The target is a DUF3126 domain-containing protein from Alphaproteobacteria: MEESEMARVQRYLQDKFGNDSINVKERPQSDGSVEVYLGEEFIGIIYKDDEDGDVSYDFNMSILEFDLPTVAGVTSN

The starting binder is a nanobody, numbered sequentially along its chain: EVKLVESGGGLVQPGGSLRLSCAASGSISDFHFMGWYRQTPGKQRDLVADILISGVTAYGDSVKGRFTISRDNTKNTVYLQMNSLKPEDTAVYYCYGLGLNNYYYWGQGTQVTVSS

Modelled complex:
């Protein structure tokens, strides 16, 4: 993924989530993917998909059940 | 001290198979993700495969359907099953992982050569 493309993806995420601490980092491999961080904390990977001439970016964030917080006041209905 | 150690590389004929292993040495509890990239002389490094801590996998376009990444139950070892190998797969294959401590680890590489 090119540097200008990485910067645009980073800005999109910062704007979408309202958080300027979101940043993307280059991986050792120079194609197809970048790592996403919140400050210094890894939160996921973006994979570029450019098959069939359409370009998209898939953000994969792993959320494990044991990391889920308890939400006060939530009741099943 | 944690290190990643690759094994299983070698010479194979086109259409053949190899299985690479990458073992974490030392005490590390888990990885956010582990994976493989490959380096051909004079070319950029290519993503081969990732496996995330959730078990989600991703593959480079050139290896989809031919390669499978997996992780053992101890979460200290990842495997790359390489089937239907082509001369274009000739490269040094490097294992990597991002530990839960957010520190990056790399292996020293294992050579895979696909040639008749």

The site spans target strands bearing Glu35, Phe42, Ile45 and Tyr47, together with loops bearing Arg27, Pro28, Gln29, Ser62 and Leu64. All structures and binding effects here come from calculation, not experiment. Each mutant is built on, and compared with, the best design so far, the incumbent.

## Mutant 1

The mutations are p.Phe33Asn and p.Asp50Glu. Binder Phe33, in CDR1, rests on target Glu35, Phe42 and Ile45. Binder Asp50, in CDR2, forms a salt bridge with target Arg27 and a hydrogen bond with Tyr47. The predicted effect is strongly negative, and no reliable pose emerges. Asparagine may cover the hydrophobic patch poorly, or glutamate may overreach.

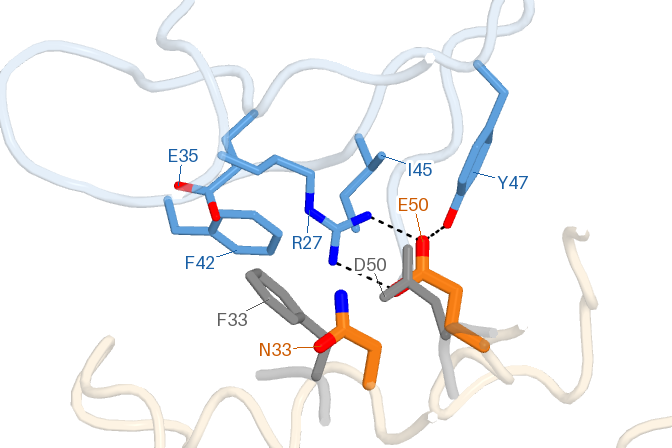
Mutations p.Phe33Asn and p.Asp50Glu near target Arg27, Phe42 and Tyr47, with old side chains gray, new ones orange and target residues blue. Only one of the repeated predictions is pictured each time, with dashes for its possible hydrogen bonds; the discussion ignores those that don't recur across predictions.

## Mutant 2

Here p.Phe33Tyr alters the same ring, while p.Asn102Leu replaces a CDR3 residue hydrogen-bonded to the backbone of target Phe42. This mutant is predicted to bind more tightly and becomes the incumbent. Tyr33 keeps the ring's contacts, reaches target Arg27 and hydrogen-bonds to Glu35, whereas Leu102 only grazes the target. The added hydroxyl plausibly helps, though neither mutation is tested alone.

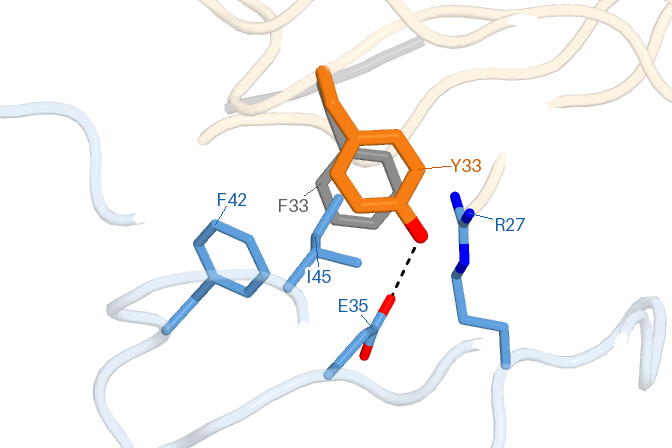
Mutation p.Phe33Tyr beside target Arg27, Glu35, Phe42 and Ile45.

## Mutant 3

Next come p.Leu52Asn and p.Tyr96Leu. In CDR2, Leu52 brushes target Ile45, Tyr47, Asn60 and Ser62; in CDR3, Tyr96 lies against target Gln29. The pair is predicted to be highly deleterious. The binder cannot be placed with confidence, so the cause is unclear.

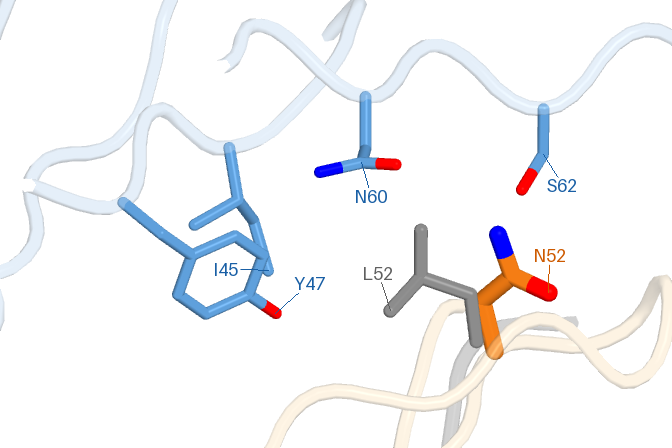
Mutation p.Leu52Asn, overlaid on the incumbent's pose, near target Ile45, Tyr47 and Asn60.

## Mutant 4

Mutation p.Tyr96Phe removes the hydroxyl from the ring beside target Gln29. With it, p.Tyr104His changes a CDR3 residue that touches target Pro28 and hydrogen-bonds to Glu35. Binding is predicted to be much weaker. His104 preserves those contacts, but Phe96 leaves Gln29 and merely skims Arg27, suggesting that the hydroxyl helps seat the ring.

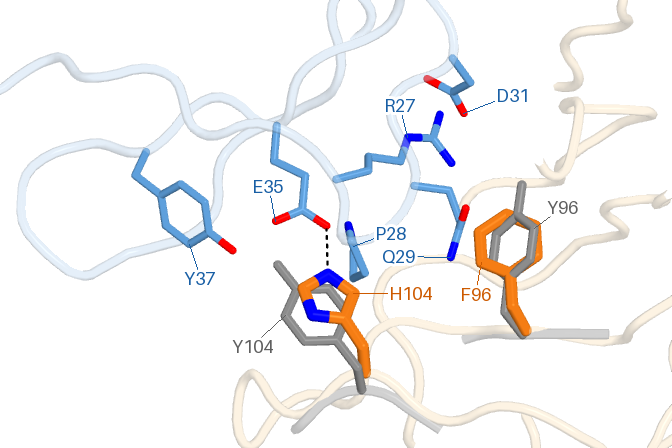
Mutations p.Tyr96Phe and p.Tyr104His near target Pro28, Gln29 and Glu35.

## Mutant 5

This mutant combines p.Asp50Thr, at the salt bridge to target Arg27, with p.Leu52Phe, at the light contact around target Ile45. It is predicted to destabilize the complex greatly and yields no dependable model. Threonine has no charge to offer Arg27, a likely cost.

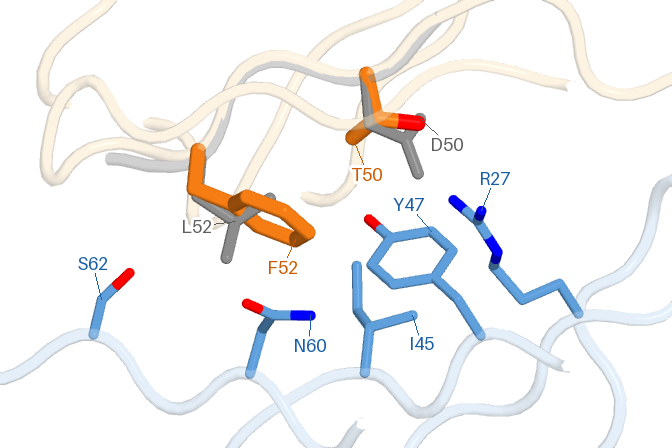
Mutations p.Asp50Thr and p.Leu52Phe, overlaid on the incumbent's pose, near target Arg27, Ile45 and Tyr47.

## Mutant 6

Two CDR3 residues change: p.Tyr96Trp beside target Gln29, and p.Leu98Asn against target Phe42. The predicted effect is strongly negative. Trp96 touches target Pro28 and Gln29, and Asn98 exchanges the Phe42 contact for a hydrogen bond to Glu35. These reasonable-looking contacts do not explain the loss.

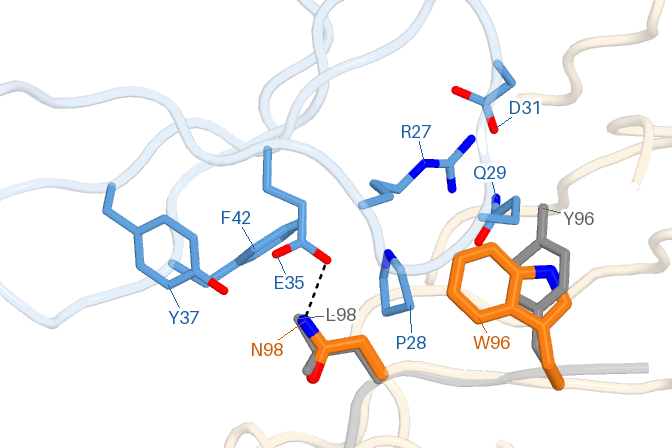
Mutations p.Tyr96Trp and p.Leu98Asn near target Gln29, Glu35 and Phe42.

## Mutant 7

Mutation p.Val56Asn changes a CDR2 residue just within reach of target Asn60, and p.Leu98Arg replaces the leucine on target Phe42. Predicted to stabilize the complex, both are carried into a new incumbent. Asn56 remains peripheral, while Arg98 forms a salt bridge with target Glu35, the likelier source of the gain. Binder Tyr104 leaves Glu35 to hydrogen-bond with target Gln29, binder Arg45 bonds to that glutamine's backbone, and binder Leu52 settles against Asn60.

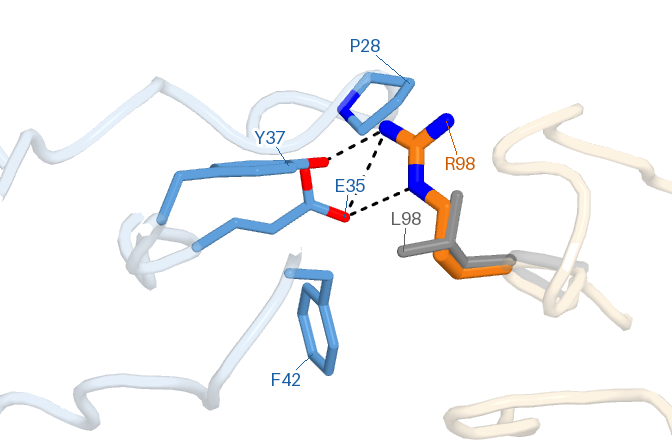
Mutation p.Leu98Arg among target Pro28, Glu35, Tyr37 and Phe42.

## Mutant 8

Now p.Leu52Arg changes the contact with target Asn60, and p.Arg98Trp changes the partner of target Glu35. The mutant is predicted to bind far more weakly. Its placement is uncertain, but tryptophan cannot maintain the salt bridge, and arginine may fit poorly at position 52.

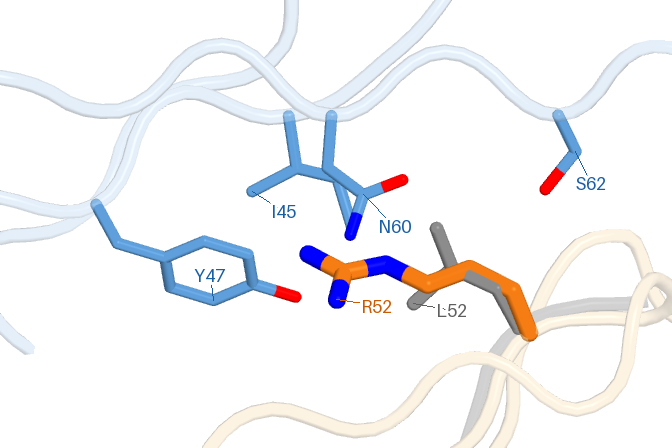
Mutation p.Leu52Arg, overlaid on the incumbent's pose, near target Tyr47, Asn60 and Ser62.

## Mutant 9

In p.Tyr33Leu, the ring spanning target Arg27, Glu35, Phe42 and Ile45 is replaced; p.Leu52Phe enlarges the residue on target Asn60. Together they are predicted to be very deleterious. Leu33 retains only Phe42 and Ile45, while Phe52 spreads over Ile45, Tyr47, Asn60 and Ser62. The pose shifts, separating binder His32 from target Phe42 and binder Leu47 from target Tyr47. Extra contact at position 52 may come at the expense of fit elsewhere.

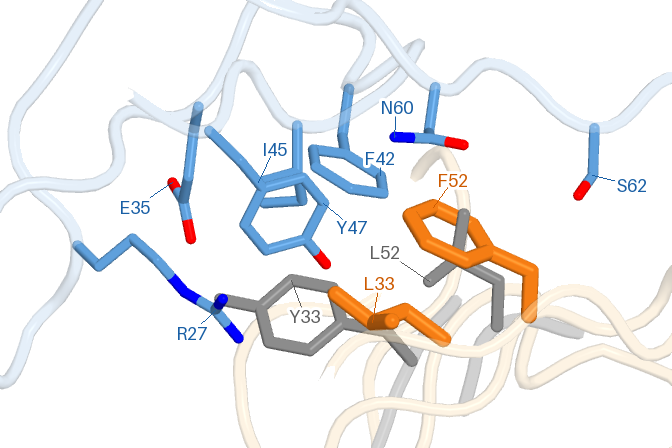
Mutations p.Tyr33Leu and p.Leu52Phe near target Glu35, Ile45 and Asn60.

## Mutant 10

Mutation p.Tyr96Arg replaces the ring on target Gln29, and p.Leu102Met alters a faint contact with target Tyr37, Glu40 and Phe42. Predicted binding weakens sharply, with no trustworthy pose. The methionine is the milder change, so suspicion falls on Arg96, whose charge could repel nearby target Arg27.

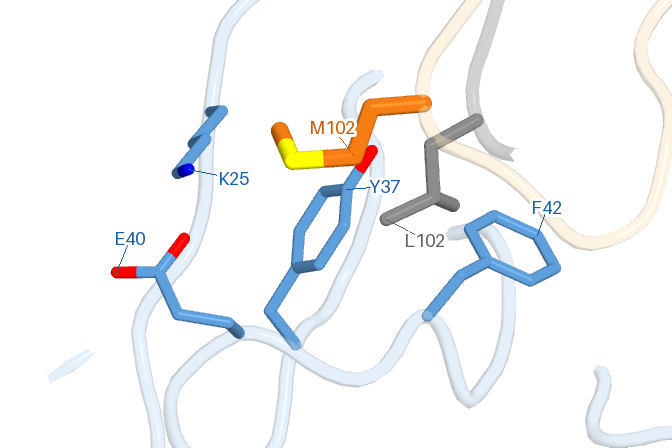
Mutation p.Leu102Met, overlaid on the incumbent's pose, near target Tyr37, Glu40 and Phe42.

## Mutant 11

Binder Ala58, in CDR2, touches target Tyr47, and Tyr96 touches target Gln29. The mutations p.Ala58Ser and p.Tyr96Phe are predicted to destabilize the complex severely. No convincing arrangement is found. The loss echoes mutant 4, which shares Phe96, though a polar serine against Tyr47 could contribute.

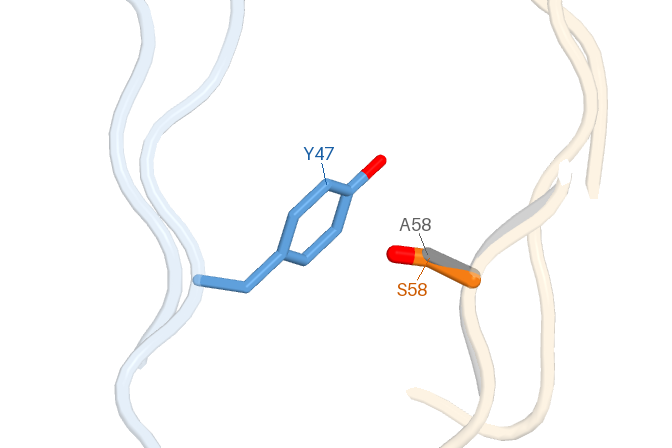
Mutation p.Ala58Ser, overlaid on the incumbent's pose, beside target Tyr47.

## Mutant 12

Here p.Tyr96Phe accompanies p.Tyr104Arg. Both original tyrosines meet target Gln29, and Tyr104 also rests on Pro28. The predicted effect is large and negative, and the binding geometry is unresolved. Altering both tyrosines probably loosens the hold on this target loop.

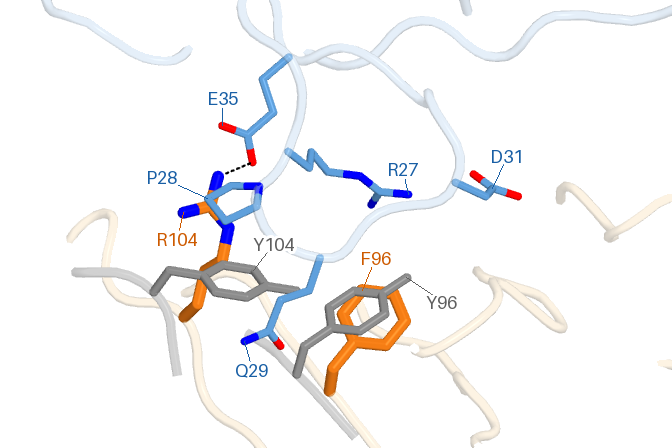
Mutations p.Tyr96Phe and p.Tyr104Arg near target Pro28 and Gln29.

## Mutant 13

The pair p.Asp50Phe and p.Tyr104Thr changes the partner of target Arg27 and Tyr47, and the ring on target Pro28 and Gln29. Much weaker binding is predicted, without a credible pose. Phenylalanine cannot supply aspartate's polar bonds, and threonine may be too short to reach the loop.

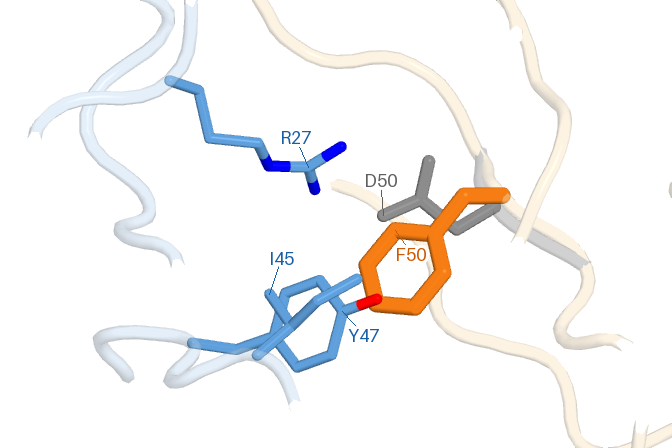
Mutation p.Asp50Phe, overlaid on the incumbent's pose, near target Arg27, Ile45 and Tyr47.

## Mutant 14

With p.Tyr96Glu and p.Arg98Gly, the CDR3 contacts to target Gln29 and Glu35 both change. The combination is predicted to be strongly deleterious and leaves the pose undetermined. Losing the salt bridge while adding negative charge probably suits this acidic target poorly.

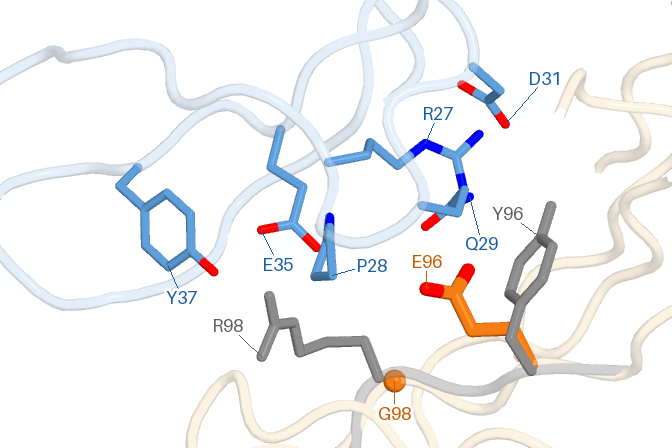
Mutations p.Tyr96Glu and p.Arg98Gly, overlaid on the incumbent's pose, near target Gln29, Asp31 and Glu35.

## Mutant 15

Mutation p.Asp50Tyr acts at the bonds to target Arg27 and Tyr47, and p.Tyr96Leu at the contact with target Gln29. The complex is predicted to be far less stable and cannot be modelled reliably. Tyrosine can hydrogen-bond, but presumably cannot substitute for a compact carboxylate.

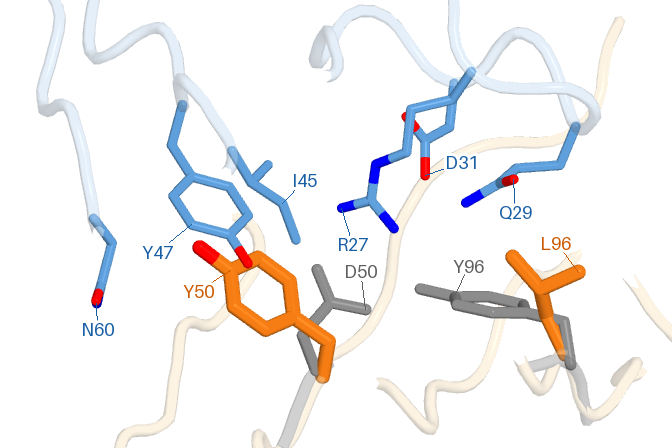
Mutations p.Asp50Tyr and p.Tyr96Leu, overlaid on the incumbent's pose, near target Arg27, Gln29 and Tyr47.

## Mutant 16

Mutations p.Leu52Phe and p.Tyr96Leu replace the residues on target Asn60 and Gln29, respectively. The predicted effect is strongly negative, with no well-defined pose. Each has appeared in another weakened mutant, so either could be responsible.

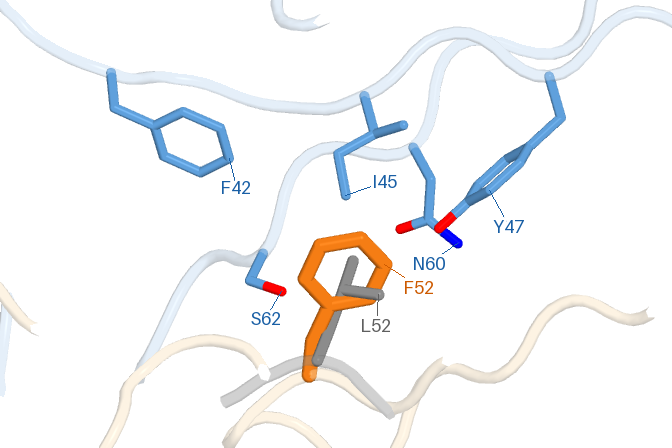
Mutation p.Leu52Phe, overlaid on the incumbent's pose, near target Ile45, Tyr47 and Asn60.

## What the predictions favor

The best design is mutant 7, carrying p.Phe33Tyr, p.Val56Asn, p.Leu98Arg and p.Asn102Leu. It has a confidently modelled interface and is predicted to bind much more tightly than the starting nanobody.

Its sequence is: EVKLVESGGGLVQPGGSLRLSCAASGSISDFHYMGWYRQTPGKQRDLVADILISGNTAYGDSVKGRFTISRDNTKNTVYLQMNSLKPEDTAVYYCYGRGLNLYYYWGQGTQVTVSS

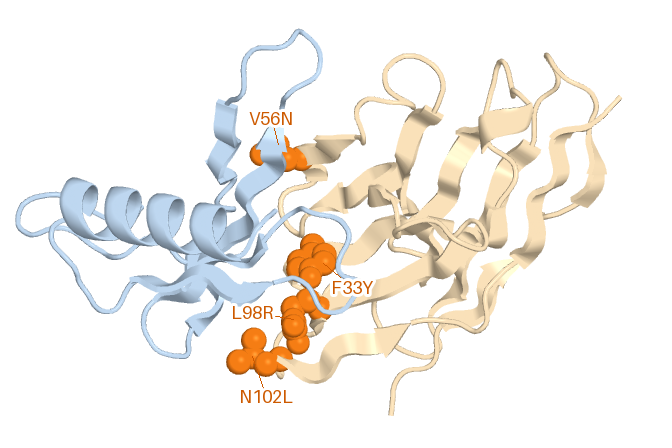
The final complex, with the target pale blue, the binder pale orange and side chains that differ from the start as orange spheres.

The predictions favor aromatic packing bordered by matched charges. At binder position 33, tyrosine covers target Phe42 and Ile45 while hydrogen-bonding to Glu35, and arginine at 98 supplies that glutamate's countercharge. A short acidic side chain at 50 engages target Arg27 and Tyr47. Tyrosines at 96 and 104 hold the target loop at Pro28 and Gln29, and leucine at 52 fits beside Asn60. Positions 56 and 102 make little contact.

The changes to avoid are loss of the ring at 33, loss of the charge at 50 or 98, and bulky or polar replacements at 52. Every mutant altering Tyr96 or Tyr104, even conservatively, is also predicted to bind far more weakly. Because mutations always come in pairs, these preferences remain inferences about individual residues.